The nanobody covers a patch where a helical stretch of the target lies beside a strand and its flanking loops, a surface of acidic, basic and hydrophobic side chains. The target is a Clostridium glycosyltransferase family 2 protein, possibly just one domain of it.

Target sequence: LYMEKLVSIAIVNWNGEKYLYKCIKSLLNQNYKNIEIIVIDNDSTDNSVKIIEENFLDSIKLFRNKNTGYAD

Starting nanobody: DVQLVESGGGLVQAGGSLRVSCAASGRTISRYTIGWFRQAPGKEREFVAAINGYDGSTYYADSVKGRFTISRDSAKNTVYLQMNSLKPEDTAVYYCAAGVPYINPGTIDVGDVNYWGQGTQVTVSS

Residues are numbered sequentially along each chain, without an antibody numbering scheme. All structures and binding effects here are computed, not measured. Each variant is built from the incumbent, the best design so far, and compared with it.

## Positions 103 and 106

Should I103M with G106A be considered a gain-of-binding variant? No, it is predicted to lose binding. In CDR3, Ile103 rests against the target's Ile40, Phe63 and Asn65 and shares a backbone hydrogen bond with Arg64, while Gly106 makes no lasting contact. The variant has no reliable pose, so either the more flexible methionine or the loss of glycine's backbone freedom could be responsible.

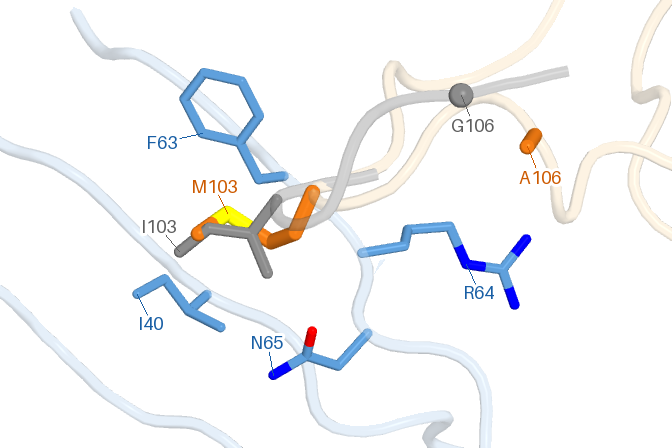
I103M and G106A near the target's Ile40, Phe63, Arg64 and Asn65, with old side chains gray, new ones orange and target residues blue. Only one of the repeated predictions is pictured each time, with dashes for its possible hydrogen bonds; the discussion ignores those that don't recur across predictions.

## Three tyrosines

True or false: Y32V, Y54D and Y115V together strengthen binding. False; predicted binding gets far weaker. The binder's Tyr32 (CDR1) and Tyr115 (CDR3) both hydrogen-bond to the target's Glu53, which valine side chains cannot do. Aspartate also puts a charge where Tyr54 (CDR2) lies against the target's Lys61 and Phe63. The model cannot place this variant with confidence.

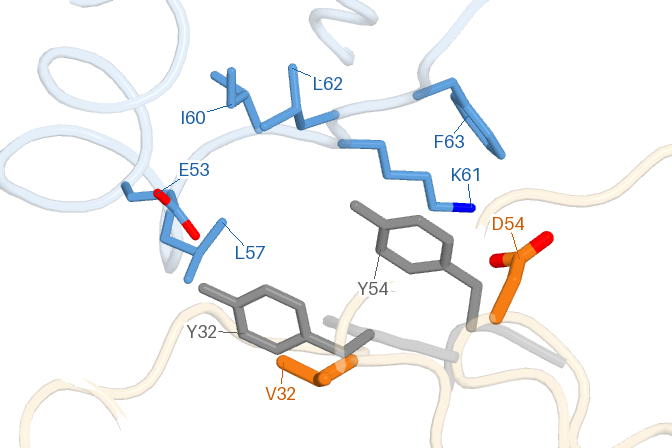
Y54D and Y32V laid onto the incumbent's pose, near the target's Glu53, Leu57, Lys61 and Phe63.

## Positions 31 and 115

Is the effect of R31Y with Y115F on affinity enhancing, neutral or detrimental? Strongly detrimental, by prediction, and the pose becomes uncertain. Arg31 in CDR1 lies along the target's Leu57 and Asp58 and hydrogen-bonds to their backbone, which a rigid ring may reproduce poorly. Phenylalanine at 115 lacks the hydroxyl that reaches the target's Glu53.

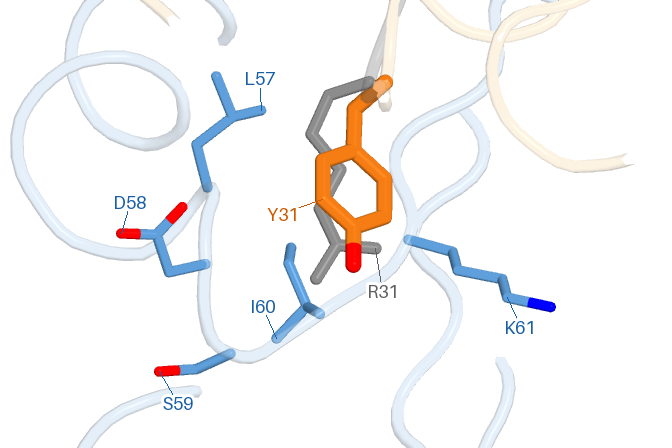
R31Y laid onto the incumbent's pose, beside the target's Leu57 through Lys61.

## A substitution in each CDR

Is the Y32H, Y54R, P101A variant a stronger or weaker binder than the incumbent? Much weaker, the model predicts, and no dependable pose emerges. Histidine may not reach the target's Glu53 as Tyr32 does, arginine brings positive charge near the target's Lys61, and alanine removes the Pro101 ring from its Phe63. These possible costs cannot be separated.

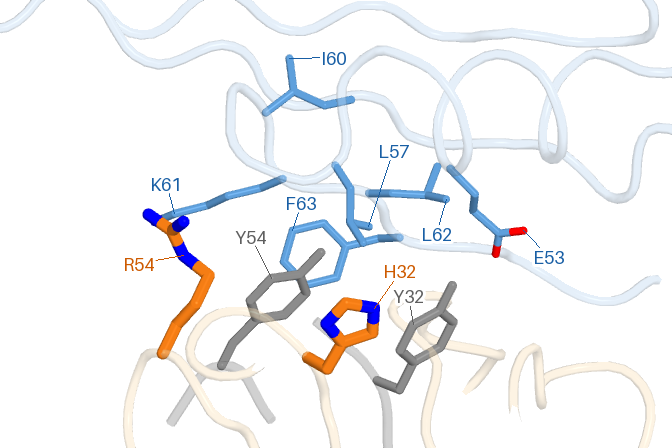
Y54R and Y32H near the target's Glu53, Leu57, Lys61 and Phe63.

## Positions 31 and 100

How should R31N with V100A rank against the incumbent? Far below it in predicted binding. Asparagine is probably too short for Arg31's hydrogen bonds to the target backbone, and alanine trims Val100, which sits against the target's Leu62, Phe63 and Arg64. With the variant's position unresolved, both explanations remain inferences.

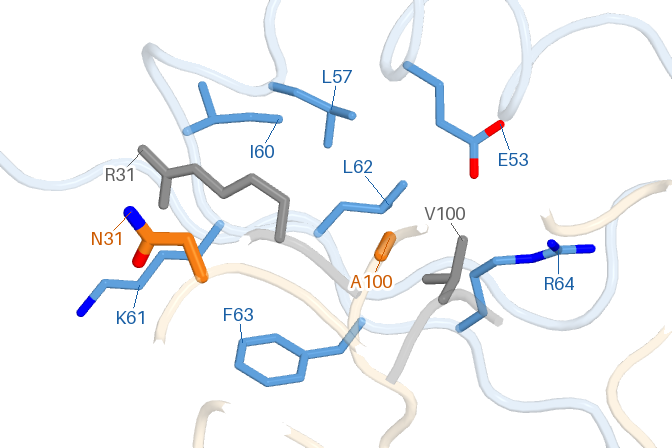
R31N and V100A with the target's Leu57, Leu62, Phe63 and Arg64.

## Positions 54, 104 and 115

Does Y54P with N104S and Y115V count as a gain-of-binding variant? No, it shows a large predicted loss and no settled pose. Proline constrains CDR2 and removes the ring covering the target's Lys61 and Phe63, while valine gives up the hydrogen bond to Glu53. The binder's Asn104 only grazes the target's Asn65 and Lys66, so it has little direct contact to lose.

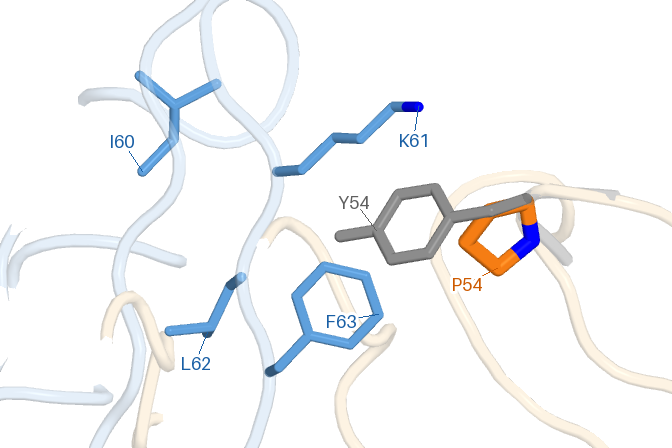
Y54P laid onto the incumbent's pose, beside the target's Ile60 through Phe63.

## Moving a glycine in CDR3

True or false: G99V with P101G strengthens binding. True, predicted binding improves, and this variant becomes the incumbent. Val99 brushes the target's Arg64, where glycine had no consistent contact. Gly101 gives up proline's contact with Phe63 and its backbone bond to Arg64, merely skimming Leu62.

The larger changes lie elsewhere. The binder's Val100 leaves the target's Leu62 and gains Val49 and Glu53, while Arg27 in CDR1 stops leaning on Glu53 and forms a salt bridge with Asp58. Relocating the flexible glycine plausibly lets CDR3 settle differently, though neither substitution is tested alone.

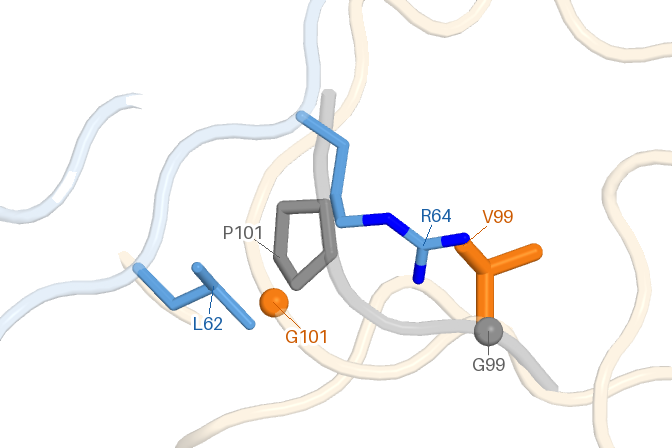
P101G and G99V near the target's Leu62 and Arg64, with the old binder laid onto the new pose.

## Positions 112 and 115

How is the effect of D112G with Y115P best classified? As strongly detrimental to predicted affinity, leaving no trustworthy pose. Asp112 in CDR3 forms a salt bridge with the target's Lys66, although it also sits near the like-charged Asp43. Glycine removes attraction and repulsion alike, and proline cannot offer Tyr115's side-chain hydrogen bond to the target's Glu53.

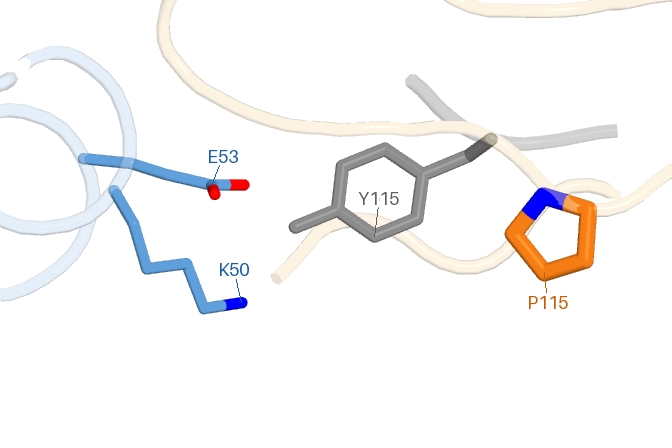
Y115P laid onto the incumbent's pose, near the target's Lys50 and Glu53.

## Positions 54 and 103

Is the Y54F, I103M variant a stronger or weaker binder than the incumbent? Stronger, by prediction, and both substitutions carry forward. Phe54 lies against the target's Lys61 and Phe63 just as tyrosine does, suggesting that the hydroxyl is dispensable. Met103 keeps isoleucine's contact with the target's Arg64. These unchanged contacts do not explain the gain. I103M fared worse earlier alongside G106A, so its partner substitution or the surrounding loop seems to matter.

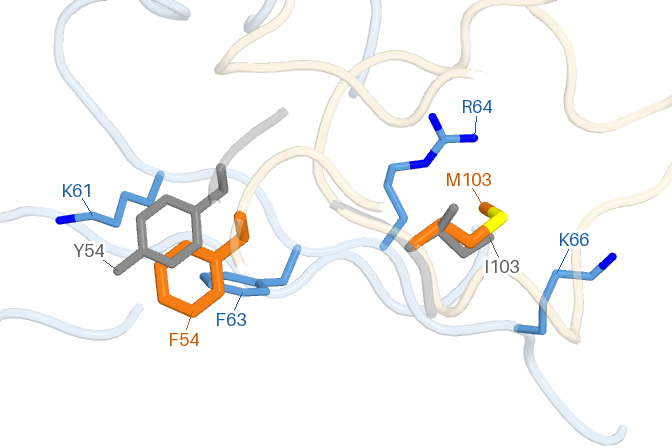
Y54F and I103M with the target's Lys61, Phe63, Arg64 and Lys66.

## Positions 31, 54 and 102

Where does R31E with F54P and Y102A rank against the incumbent? Far below, according to the model. Glu31 still touches the target's Leu57 but loses arginine's hydrogen bonds to the backbone of Asp58 and Ile60, and it brings negative charge to an acidic area. Pro54 retains the target's Phe63 but not Lys61.

Ala102 in CDR3 preserves tyrosine's contact with the target's Phe63 and its backbone bonds to Leu62 and Arg64, which need no particular side chain. New hydrogen bonds from the binder's Asn104 to the target's Arg64 and Asn65 do not make up the deficit.

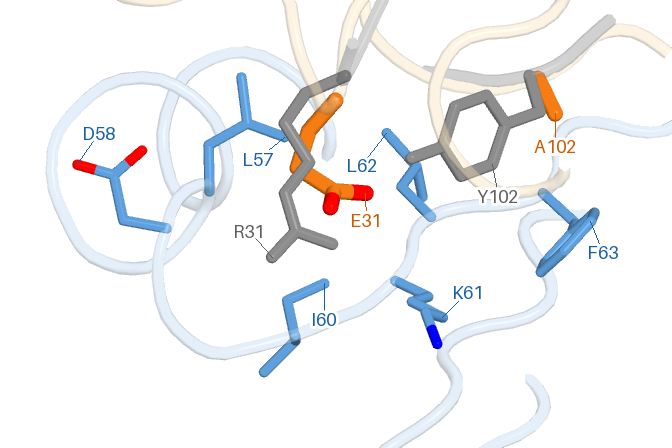
Y102A and R31E with the target's Leu57, Asp58, Ile60, Leu62 and Phe63.

## Positions 31, 101 and 107

Should R31K with G101S and T107N be considered a gain-of-binding variant? No, it is expected to lose a great deal of binding, and its placement is uncertain. Lysine keeps Arg31's charge but lacks the branched group that can donate hydrogen bonds over a wide span. Serine adds a side chain at Gly101, close to the target's Leu62 and Arg64. Asparagine replaces Thr107, a CDR3 residue that touches the target's Lys66 and bonds to it through the backbone.

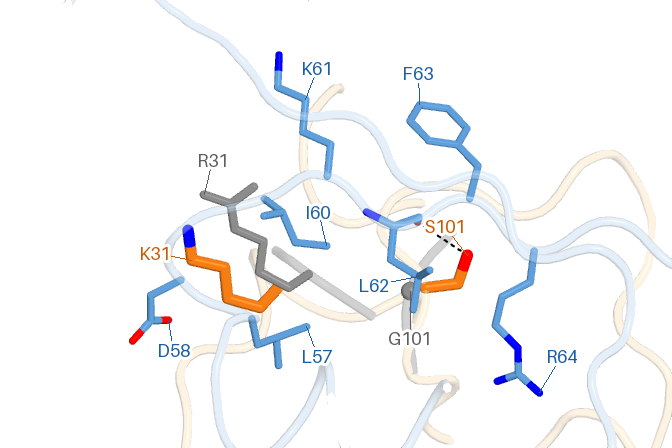
R31K and G101S near the target's Leu57, Asp58, Ile60, Leu62 and Arg64.

## Valine and tryptophan

True or false: R31V with G101W strengthens binding. False; computed binding is far weaker, with no convincing pose. Valine cannot make Arg31's side-chain bonds to the target backbone. Gly101's sparse contacts might suggest room to fill, but glycine may be there for the loop shape it permits, which tryptophan could disturb.

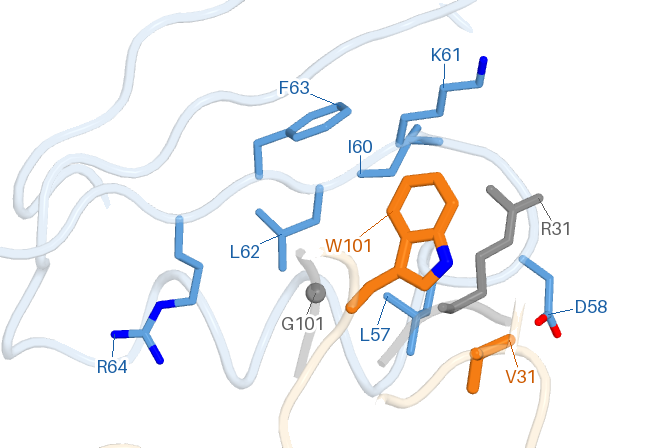
R31V and G101W near the target's Leu57, Asp58, Leu62 and Arg64.

## Neighbors 101 and 102

Is G101F with Y102M enhancing, neutral or detrimental? Severely detrimental in the prediction, and the model finds no firm placement. Arg31 is intact here, so changing CDR3 is enough for a large loss. Bulk at 101 may displace the backbone bonds between the binder's residue 102 and the target's Leu62 and Arg64, although losing Tyr102's ring beside Phe63 could also contribute.

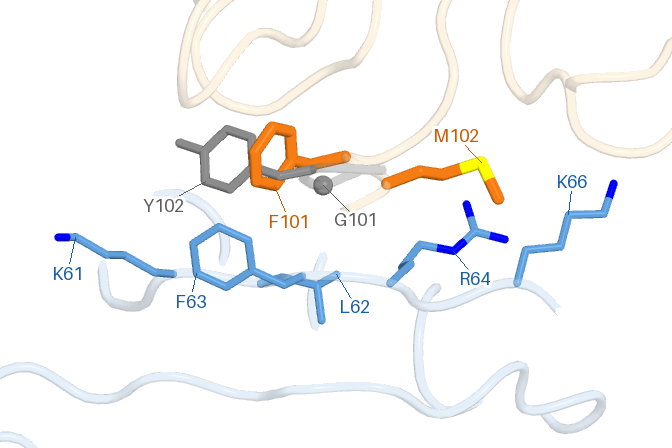
Y102M and G101F beside the target's Lys61 through Arg64 and Lys66.

## Threonine and lysine

Does R31T with G101K make a stronger or weaker binder than the incumbent? A far weaker one, as modelled, again without a reliable pose. Threonine has much less reach than Arg31 toward the target's Asp58 and Ile60. Lysine at 101 restricts the backbone more than glycine and adds positive charge near the target's Arg64.

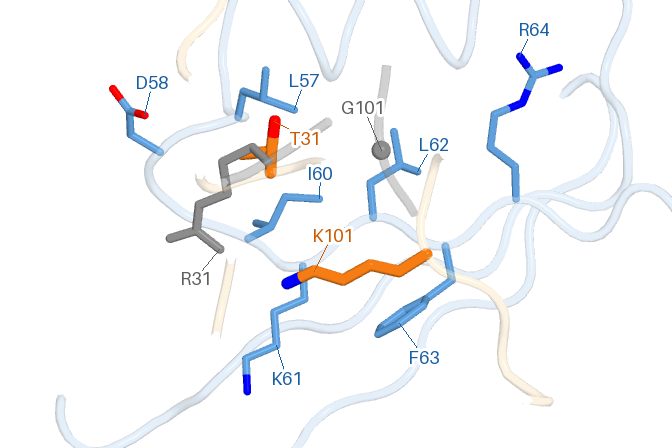
R31T and G101K near the target's Asp58, Ile60, Leu62 and Arg64.

## Positions 27, 32 and 115

How should R27S with Y32V and Y115L be ranked? Far below the incumbent in predicted binding. Ser27 turns the salt bridge with the target's Asp58 into a hydrogen bond and loses the bond to Glu53's backbone. Val32 no longer bonds to Glu53 and hardly reaches Leu57, while Leu115 has no lasting target contact. All three positions give up a hydrogen bond to the target's Glu53, a likely source of the loss.

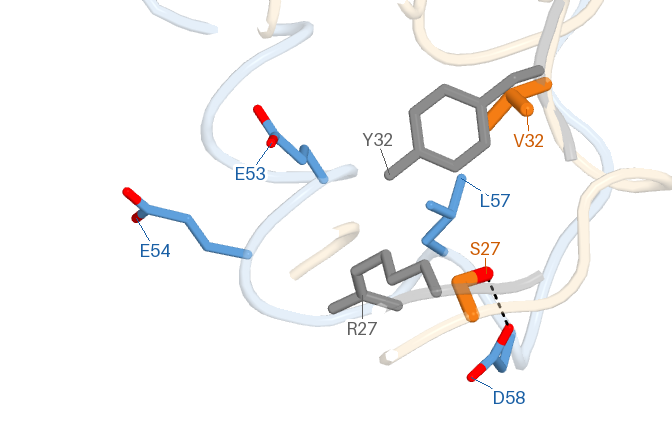
R27S and Y32V with the target's Glu53, Glu54, Leu57 and Asp58.

## Positions 27, 32 and 103

Is R27N with Y32W and M103W a gain-of-binding variant? No, its predicted binding falls steeply. Asn27 only brushes the target's Asp58, losing the salt bridge and the bond to Glu53's backbone. Trp32 still covers Leu57 but forms no hydrogen bond to Glu53, and the binder's Arg31 and Val100 both slip off Leu57. Trp103 touches the target's Lys66 as well as Arg64, but that added contact apparently cannot offset the losses along the helix.

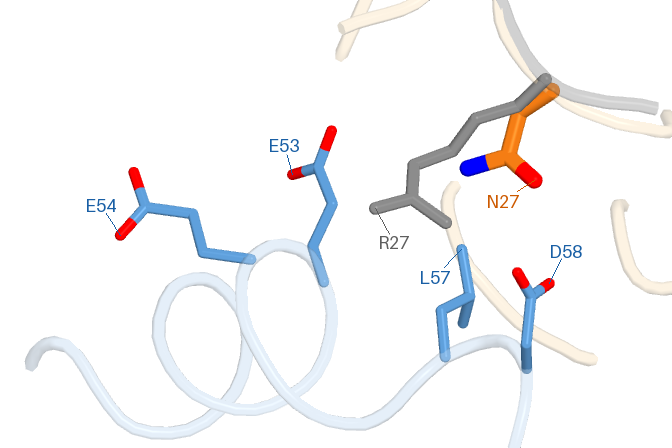
R27N with the target's Glu53, Glu54, Leu57 and Asp58.

## Positions 54, 112 and 115

True or false: F54L, D112N and Y115H together strengthen binding. True, the model predicts an improvement, and this variant becomes the incumbent. Leu54 keeps the target's Phe63 while releasing Lys61. His115, like tyrosine, both touches and hydrogen-bonds to the target's Glu53.

Asn112 exchanges the salt bridge with the target's Lys66 for a hydrogen bond, adds a backbone bond to Arg64, and no longer holds a negative charge near Asp43. The binder's Val99 also sits more fully against Arg64. Relieving repulsion while keeping a polar link is a plausible explanation, but no substitution is isolated.

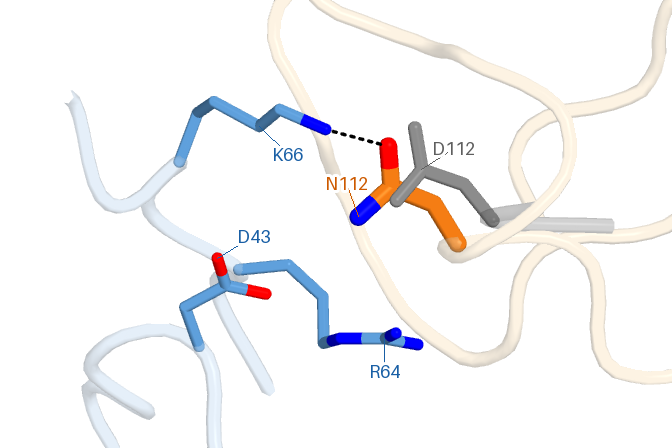
D112N with the target's Asp43, Arg64 and Lys66.

## Two CDR3 asparagines

How should the effect of N112K with N114M be classified? As detrimental to predicted affinity, so the incumbent stays. Lys112 gains a salt bridge with the target's Asp43 but loses the hydrogen bonds to Arg64 and Lys66. Met114 trades asparagine's bond to Arg64 for contact with Val49 and Lys50, and the binder's Val99 also leaves Arg64. The new contacts seem worth less than the network around the target's Arg64.

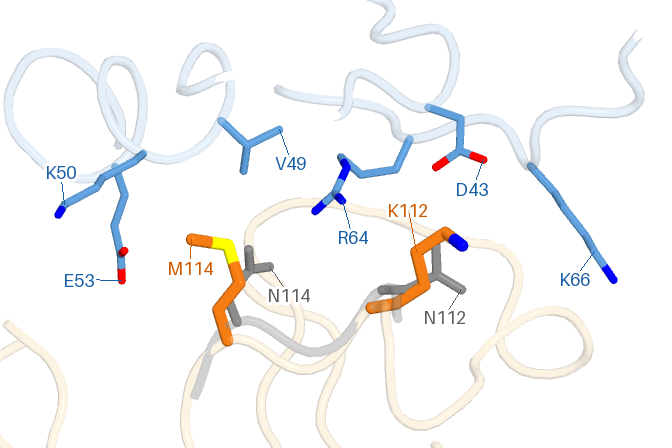
N112K and N114M with the target's Asp43, Val49, Lys50, Arg64 and Lys66.

## What this target wants

The best design carries Y54L, G99V, P101G, I103M, D112N and Y115H. It has a confidently modelled interface and is predicted to bind far better than the starting nanobody.

Final nanobody: DVQLVESGGGLVQAGGSLRVSCAASGRTISRYTIGWFRQAPGKEREFVAAINGLDGSTYYADSVKGRFTISRDSAKNTVYLQMNSLKPEDTAVYYCAAVVGYMNPGTIDVGNVNHWGQGTQVTVSS

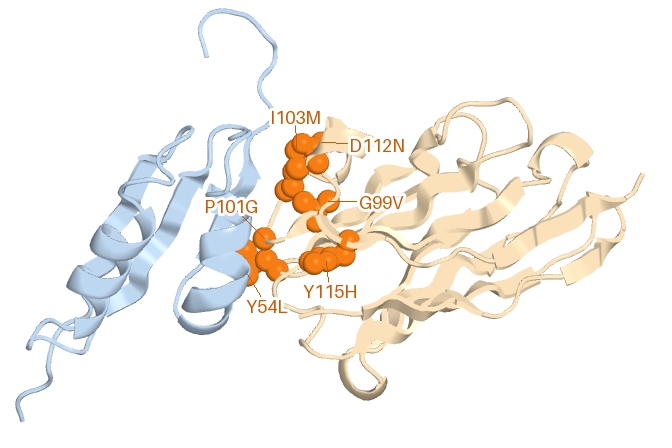
The whole final complex, with the target pale blue, the binder pale orange and side chains that differ from the start as orange spheres.

On the helical side, the predictions favor hydrogen-bond donors around the target's Glu53: binder Arg27, Tyr32, and histidine or tyrosine at 115. They also favor Arg31, which covers the target's Leu57 and Asp58 and bonds to the backbone there, and Val100 against the target's Val49 and Glu53.

Along the strand, they favor leucine or phenylalanine at binder position 54 against the target's Phe63, and a flexible Gly101 next to Tyr102, whose backbone pairs with the target's Leu62 and Arg64. Around the target's Arg64 and Lys66, the preferred binder has nonpolar Val99 and Met103, neutral polar Asn112 and Asn114, and Asp109 in a salt bridge with Lys66.

The predictions argue against replacing Arg27 or Arg31, removing the donors at 32 and 115, putting a charge or proline at 54, and adding bulk at 101. Every variant changes several residues, so these preferences are inferred from combinations.